# Mutational analysis of a minibinder against an SMI1-KNR4 cell-wall protein

The target is an SMI1-KNR4 cell-wall protein from Alphaproteobacteria.

Target sequence: MVAVKIREAVELLKKHDDGLVSPILPPDDDIIQYVEGEIGLKLPADYRYLVQNAGHIVLSKELLYLRADGEGRSNIIPSIAIARESGVPNDWLPICRDNGDYYCLLPDGSVELWSHDQMFEERWSDLADWVVDSFINGN

Starting binder: QEEEEPEPLRDFLAEFASEAGRASDPEERRDILRRLYRWLIQAANQNPPRDDLDEAWEIYKDLIIAEKVRERRRR

Modelled complex:
């Protein structure tokens, strides 16, 4: 079951859909399963909801997109490989790139910015807070 | 100028990017980018080389992100 909080965040995000969107379609369940197999992580329900309902929406940042081909600068599969080589823990899920840094969804449900200088701090208590505060509002 | 033409998809990208760069009105730039999106959708339906199409879409995304960054800076 998907939390009310992430559903409300996604509805707010949809209001920012101005027609200048990514051509990469939101992933279906088959793409989700393919990605989980490739990265060795189960995708949490709230994150699946976000990318399946609003993964095409582009603002001043772009969510890492999910495709079955492993290609593309912002494809989650090669991006996770690069993030892990840079020191991001294997059980953290990179969800958005910010220059050389990654916003990551942690196993406890929080979101943290992973910096290339290996300094980071917990910034958002959950994915919904990150969507509103960081993705939509630019913080 | 009658030089050999580069790939048609790359030529369209260059023309759209140039047109958008010359437009000073934000809504005009957005309209140009919407036309580019529609043209790329039509180009994709013609099964072009996958690498060419993927590159074109990445350039398009760079252009729309830049426009949205510009819009945020006004605040």
């Amino acid at each position: 079951m998907v939390a009310v909080k992430i559903r409300e965040a996604v509805e707010l995000l949809k209001k920012h859909d101005d027609g200048l969107v990514s051509p990469i379609l939101p992933p279906d369940d088959d793409i989700i399963q393919y990605v989980e197999g490739e990265i060795g992580l189960k995708l949490p329900a709230d994150y699946r909801y976000l990318v399946q309902n609003a993964g095409h929406i582009v603002l001043s940042k772009e969510l890492l997109y999910l495709r079955a081909d492993g290609e593309g600068r912002s494809n989650i599969i090669p991006s996770i490989a690069i993030a892990r080589e840079s020191g991001v823990p294997n059980d953290w899920l990179p969800i958005c790139r910010d220059n050389g840094d990654y916003y990551c969804l942690l196993p406890d449900g929080s979101v943290e910015l992973w910096s290339h200088d290996q300094m980071f701090e917990e910034r958002w208590s959950d994915l919904a807070d990150w969507v509103v505060d960081s993705f939509i509002n630019g913080n | 100028q009658e030089e050999e033409e580069p790939e048609p998809l790359r030529d369209f990208l260059a023309e759209f990017a140039s047109e958008a760069g010359r437009a000073s009105d934000p809504e005009e730039r957005r309209d140009i980018l919407r036309r580019l999106y529609r043209w790329l959708i039509q180009a994709a339906n013609q099964n072009p080389p996958r690498d060419d199409l993927d590159e074109a879409w990445e350039i398009y995304k760079d252009l729309i992100i830049a426009e949205k960054v510009r819009e945020r800076r006004r605040r």

All structures and binding effects described here are model predictions, and experiments might show otherwise.

## Contacts with the target's D18–L20 and V58–S60 loops

The first mutant is R34→F/E58→M/K68→M. In the starting binder, the initial reference, R34 hydrogen-bonds to the target's D18 backbone, E58 engages target Y65 and R73, and K68 pairs with target D18 while bonding to the L20 and V58 backbones. The result is a large predicted loss, with no reliable bound structure. Nonpolar side chains probably cannot replace these polar links.

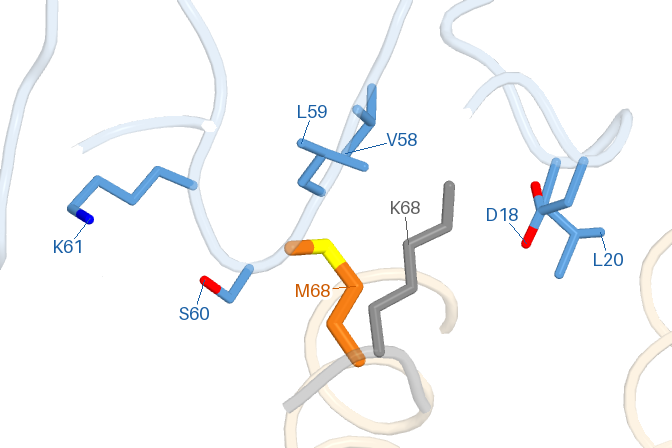
K68→M, laid onto the reference pose near target D18, L20 and V58, with the old side chain gray, the new one orange and target residues blue. Dashes in these pictures mark polar contacts in a single prediction; the text follows the consensus of the predictions, so the two can differ.

In R50→Q/D54→T/I65→H, binder R50 and D54 lie near target R67, while I65 rests against target V58 and S60. Binding is predicted to diminish sharply, and the placement becomes uncertain. Histidine may be too polar for the surface of V58.

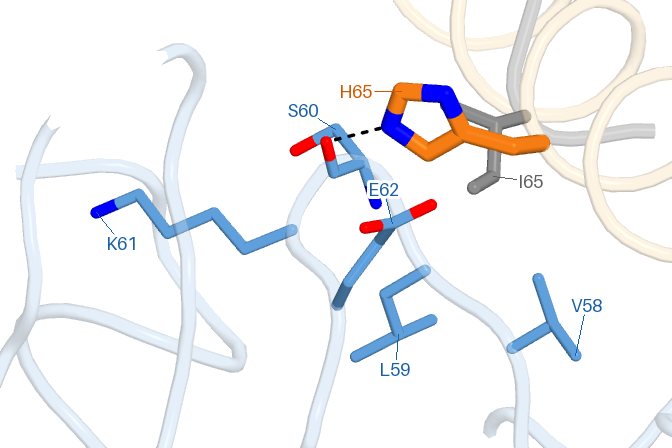
I65→H beside target V58, S60 and E62.

I65→F/V69→F enlarges two binder residues that meet target S60. This brings a predicted loss and no dependable complex, perhaps because the rings crowd the loop.

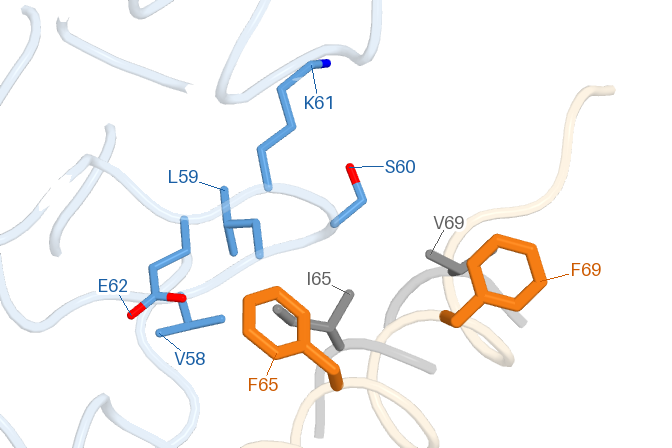
I65→F/V69→F beside target V58, L59 and S60.

R34→F/I65→N alters the binder at both loops, where R34 touches target D18 and L20, and I65 target V58 and S60. The predicted loss is large, and the binder finds no clear position. Either a missing hydrogen bond or poorer nonpolar packing could be responsible.

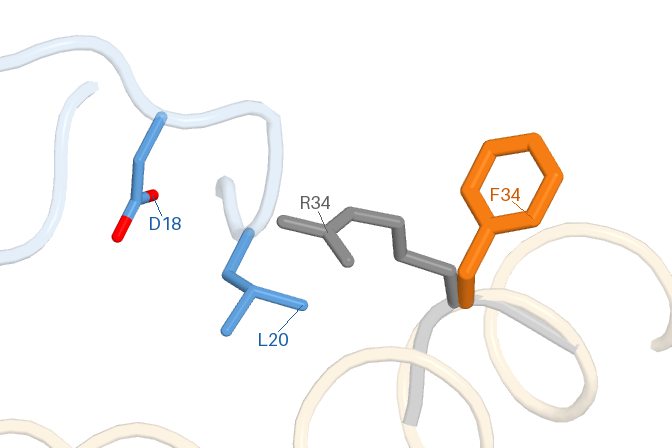
R34→F, laid onto the reference pose near target D18 and L20.

I65→L/K68→R preserves the chemical class of the binder residues facing target V58 and D18. It is predicted to diminish binding greatly, leaving the arrangement unresolved. Shape may therefore matter alongside hydrophobicity and charge. The starting binder remains the reference.

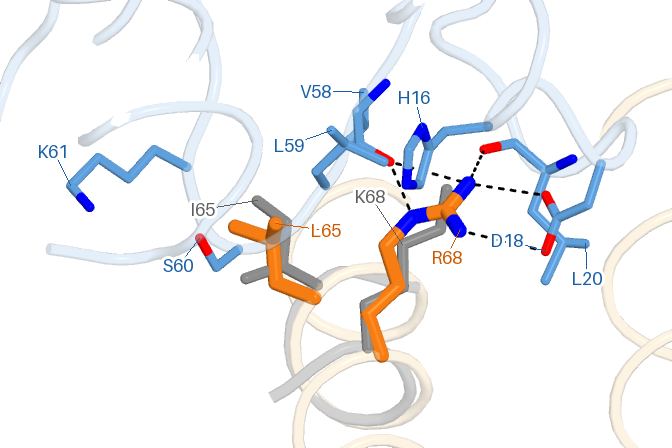
I65→L/K68→R near target D18, L20, V58 and S60.

## The surface around target V21, V58 and E62

D54→E/I64→V lengthens a binder acid that grazes target R67 and shortens a residue lying against target L20, V21 and V58. The pair gives a predicted gain and becomes the reference. E54 forms a salt bridge with R67, while V64 retains L20 and V58. Longer reach, a more comfortable nonpolar fit or both may contribute.

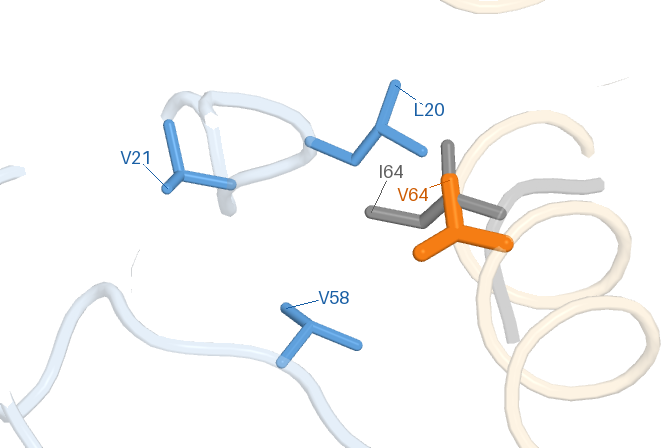
I64→V beside target L20, V21 and V58.

K61→I replaces a binder lysine that forms a salt bridge with target E62. The mutation is predicted to boost binding and is carried forward. I61 only brushes target V21, P23, V58 and their neighbours, and binder E58 loses its bonds to target Y65 and R73. The contacts hardly explain the gain, although a compact hydrophobe may suit this partly nonpolar surface better than a charge.

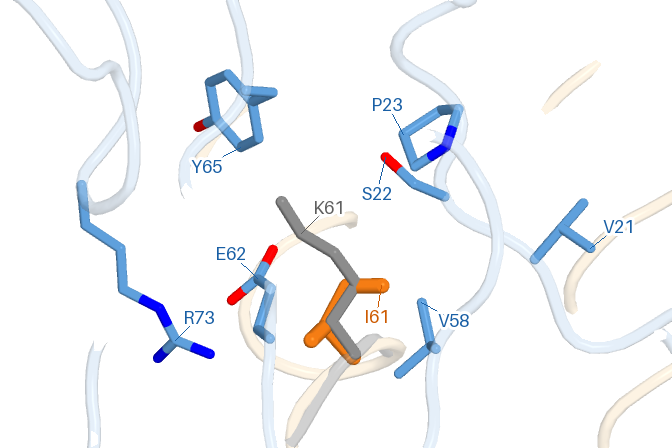
K61→I among target V21, P23, V58 and E62.

R30→Q/I61→Y changes that isoleucine together with the binder arginine that touches target L20 and pairs with D18. A predicted loss follows, so the reference stands. Y61 lies against target V58 and E62, while Q30 keeps L20 but gives up the salt bridge. The missing charge is a plausible cause, though the bulkier ring could also be.

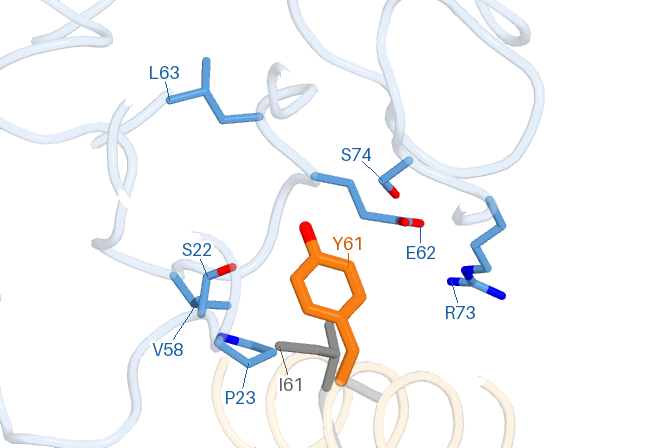
I61→Y near target P23, V58 and E62.

V64→I/K68→P restores the binder's original residue against target L20 and V58 and replaces the lysine contacting target D18, V58 and L59. The mutant is predicted to diminish binding and is set aside. The binder shifts, with I64 keeping its partners and P68 making no lasting contact. Proline lacks the charge and probably also distorts helix 3.

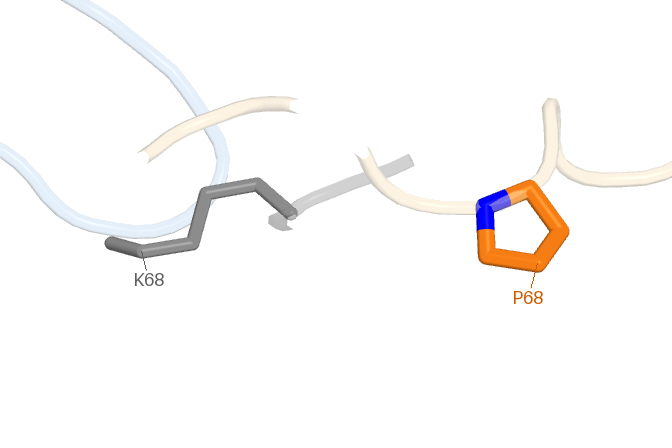
K68→P, with the old binder laid onto the new pose and no target residue close enough to draw.

## Target S60 and the neighbouring loops

I32→V/A44→Q/R72→D combines two binder positions without steady target contacts and an arginine that hydrogen-bonds to target S60 and touches G138. A predicted gain makes this the new reference. D72 keeps the hydrogen bond but leaves G138, while V32 and Q44 stay off the interface. Position 72 apparently needs no positive charge, but the contacts do not explain the improvement.

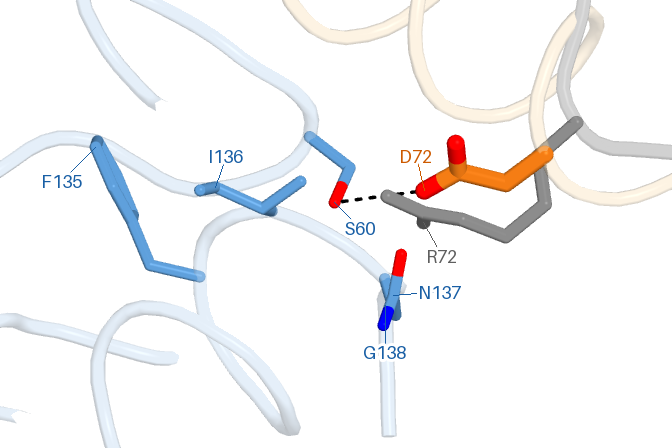
R72→D near target S60, N137 and G138.

V64→A/K68→Q trims the binder valine against target L20 and V58 and neutralises the partner of target D18. Predicted binding diminishes greatly, with no trustworthy complex, and neither mutation is kept. Alanine may leave a cavity, and glutamine cannot form the salt bridge.

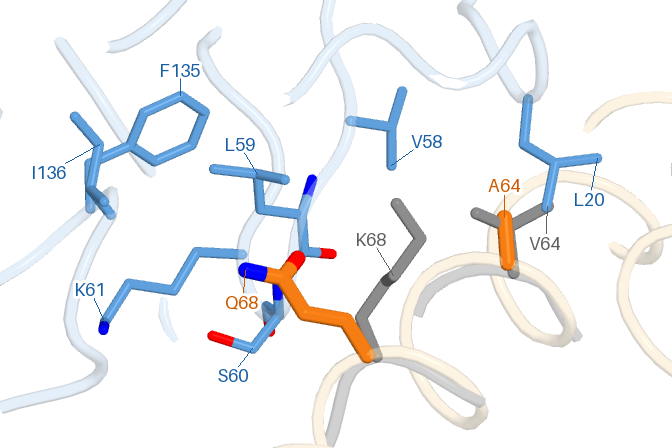
V64→A/K68→Q, laid onto the reference pose near target L20, V58 and S60.

Y37→K exchanges the binder ring that rests on target V21. The outcome is a predicted loss, and tyrosine stays. K37 hydrogen-bonds to the target's G19 backbone instead, which suggests that covering V21 is worth more than this polar contact.

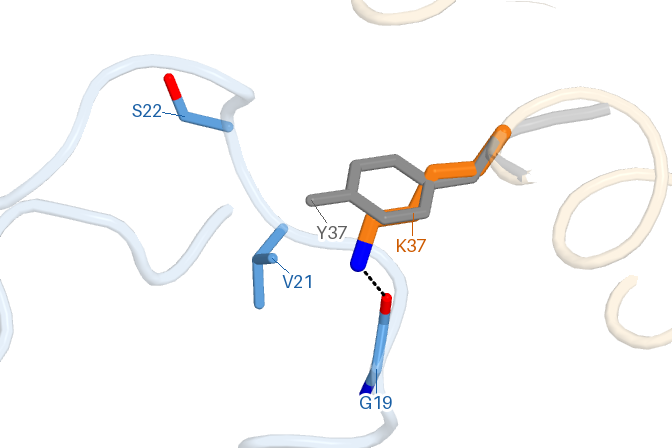
Y37→K near target G19, V21 and S22.

In Y60→I/K68→T, binder Y60 hydrogen-bonds to the target's V21 backbone, and K68 links target D18 with the V58–S60 loop. The predicted loss is large, leaving the reference unchanged. I60 falls out of contact, and T68 touches only target L59 and S60. Both side chains are probably too short to span the original distances, and neither offers the original bonding group.

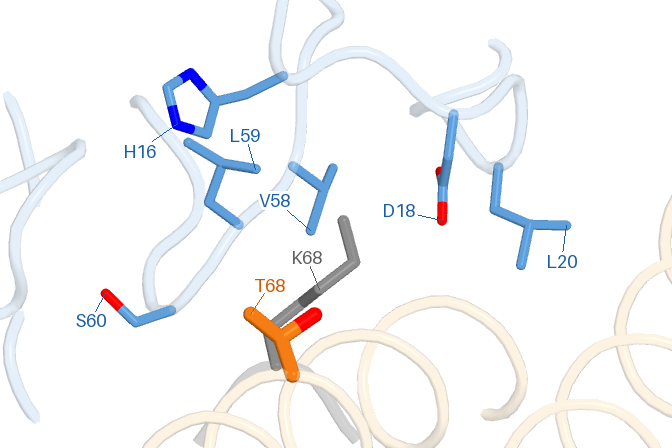
K68→T near target D18, L59 and S60.

## Helix 3 along the target surface

D62→R/I65→N/V69→Y affects the binder's salt bridge with target R73 and two nonpolar contacts with target S60. It is predicted to diminish binding severely and is discarded. R62 has no stable partner, Y69 only skims S60, and N65 adds a hydrogen bond to the target's L59 backbone. Placing a positive charge opposite R73 is a likely cost, although it is not tested alone.

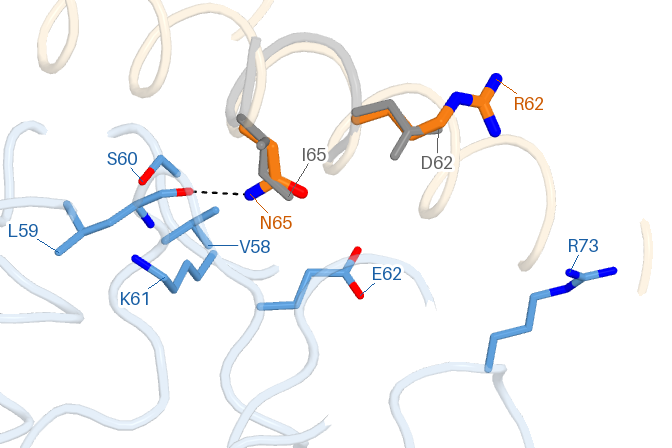
D62→R/I65→N near target L59, S60 and R73.

Y60→F/K68→R removes the binder hydroxyl at the hydrogen bond to target V21 and enlarges the partner of target D18. With a predicted loss, it is not retained. F60 settles against target L20, and R68 reproduces the lysine's contacts, but binder R30 and R34 lose their bonds to D18. The hydroxyl may help position the binder, or arginine may disturb its neighbours around D18.

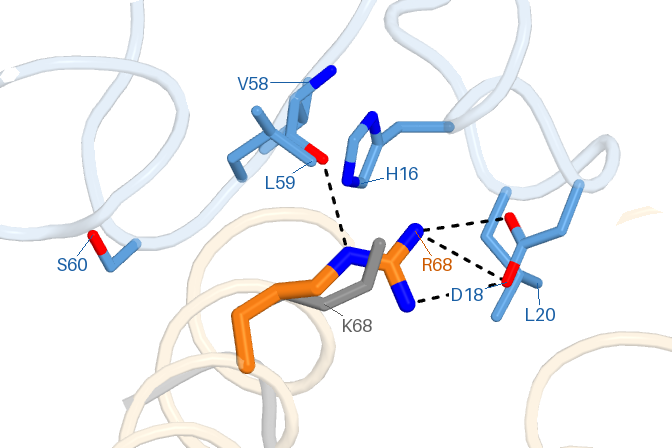
K68→R near target D18, L20 and V58.

V69→A/D72→L changes two binder residues at target S60, one resting against it and one hydrogen-bonded to it. The pair is predicted to boost binding and is adopted. A69 scarcely reaches S60, while L72 lies against target N137. The E54 salt bridge to target R67 and the K68 bond to the target's V58 backbone both disappear, so neither seems essential. The new packing, or the helix preference of alanine and leucine, may compensate.

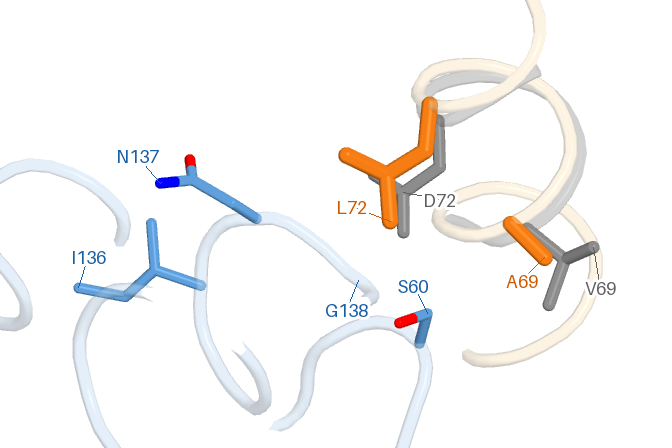
V69→A/D72→L near target S60, I136 and N137.

## Requirements of the interface

The best design carries I32→V/A44→Q/D54→E/K61→I/I64→V/V69→A/R72→L. It shows a large predicted gain over the starting binder, and its interface is modelled with confidence.

Final binder: QEEEEPEPLRDFLAEFASEAGRASDPEERRDVLRRLYRWLIQAQNQNPPRDDLEEAWEIYIDLVIAEKARELRRR

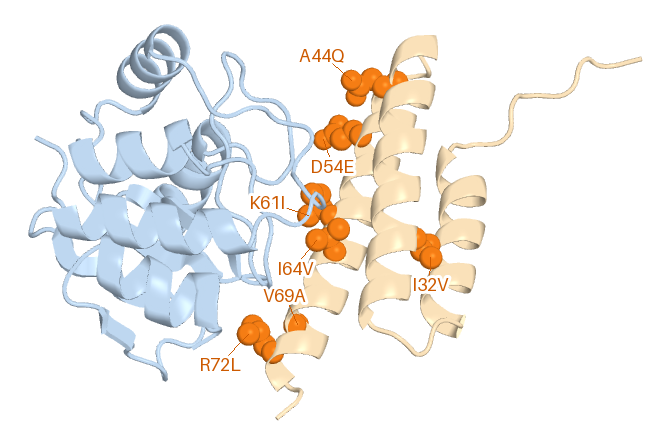
The final complex, with the target pale blue, the binder pale orange and side chains that differ from the start as orange spheres.

The predictions favor a binder that surrounds target D18 with positive side chains: R30 and K68 form salt bridges, and R34 bonds to its backbone. Next to these, binder L33 and V64 cover target L20, with V64 also reaching V58. Binder Y37 and W57 lie against target V21 and P23, and Y60 hydrogen-bonds to the V21 backbone. An acid at binder position 62 complements target R73.

Along helix 3, the predictions favor aliphatic residues: isoleucine at 61 and 65, valine at 64, and alanine at 69 paired with leucine at 72. They argue against lysine at 37 or 61, the only positions tested singly. Every mutant replacing binder Y60, I65 or K68 shows a predicted loss, even when the replacement is conservative. These residues are best preserved, although accompanying mutations leave their individual contributions uncertain.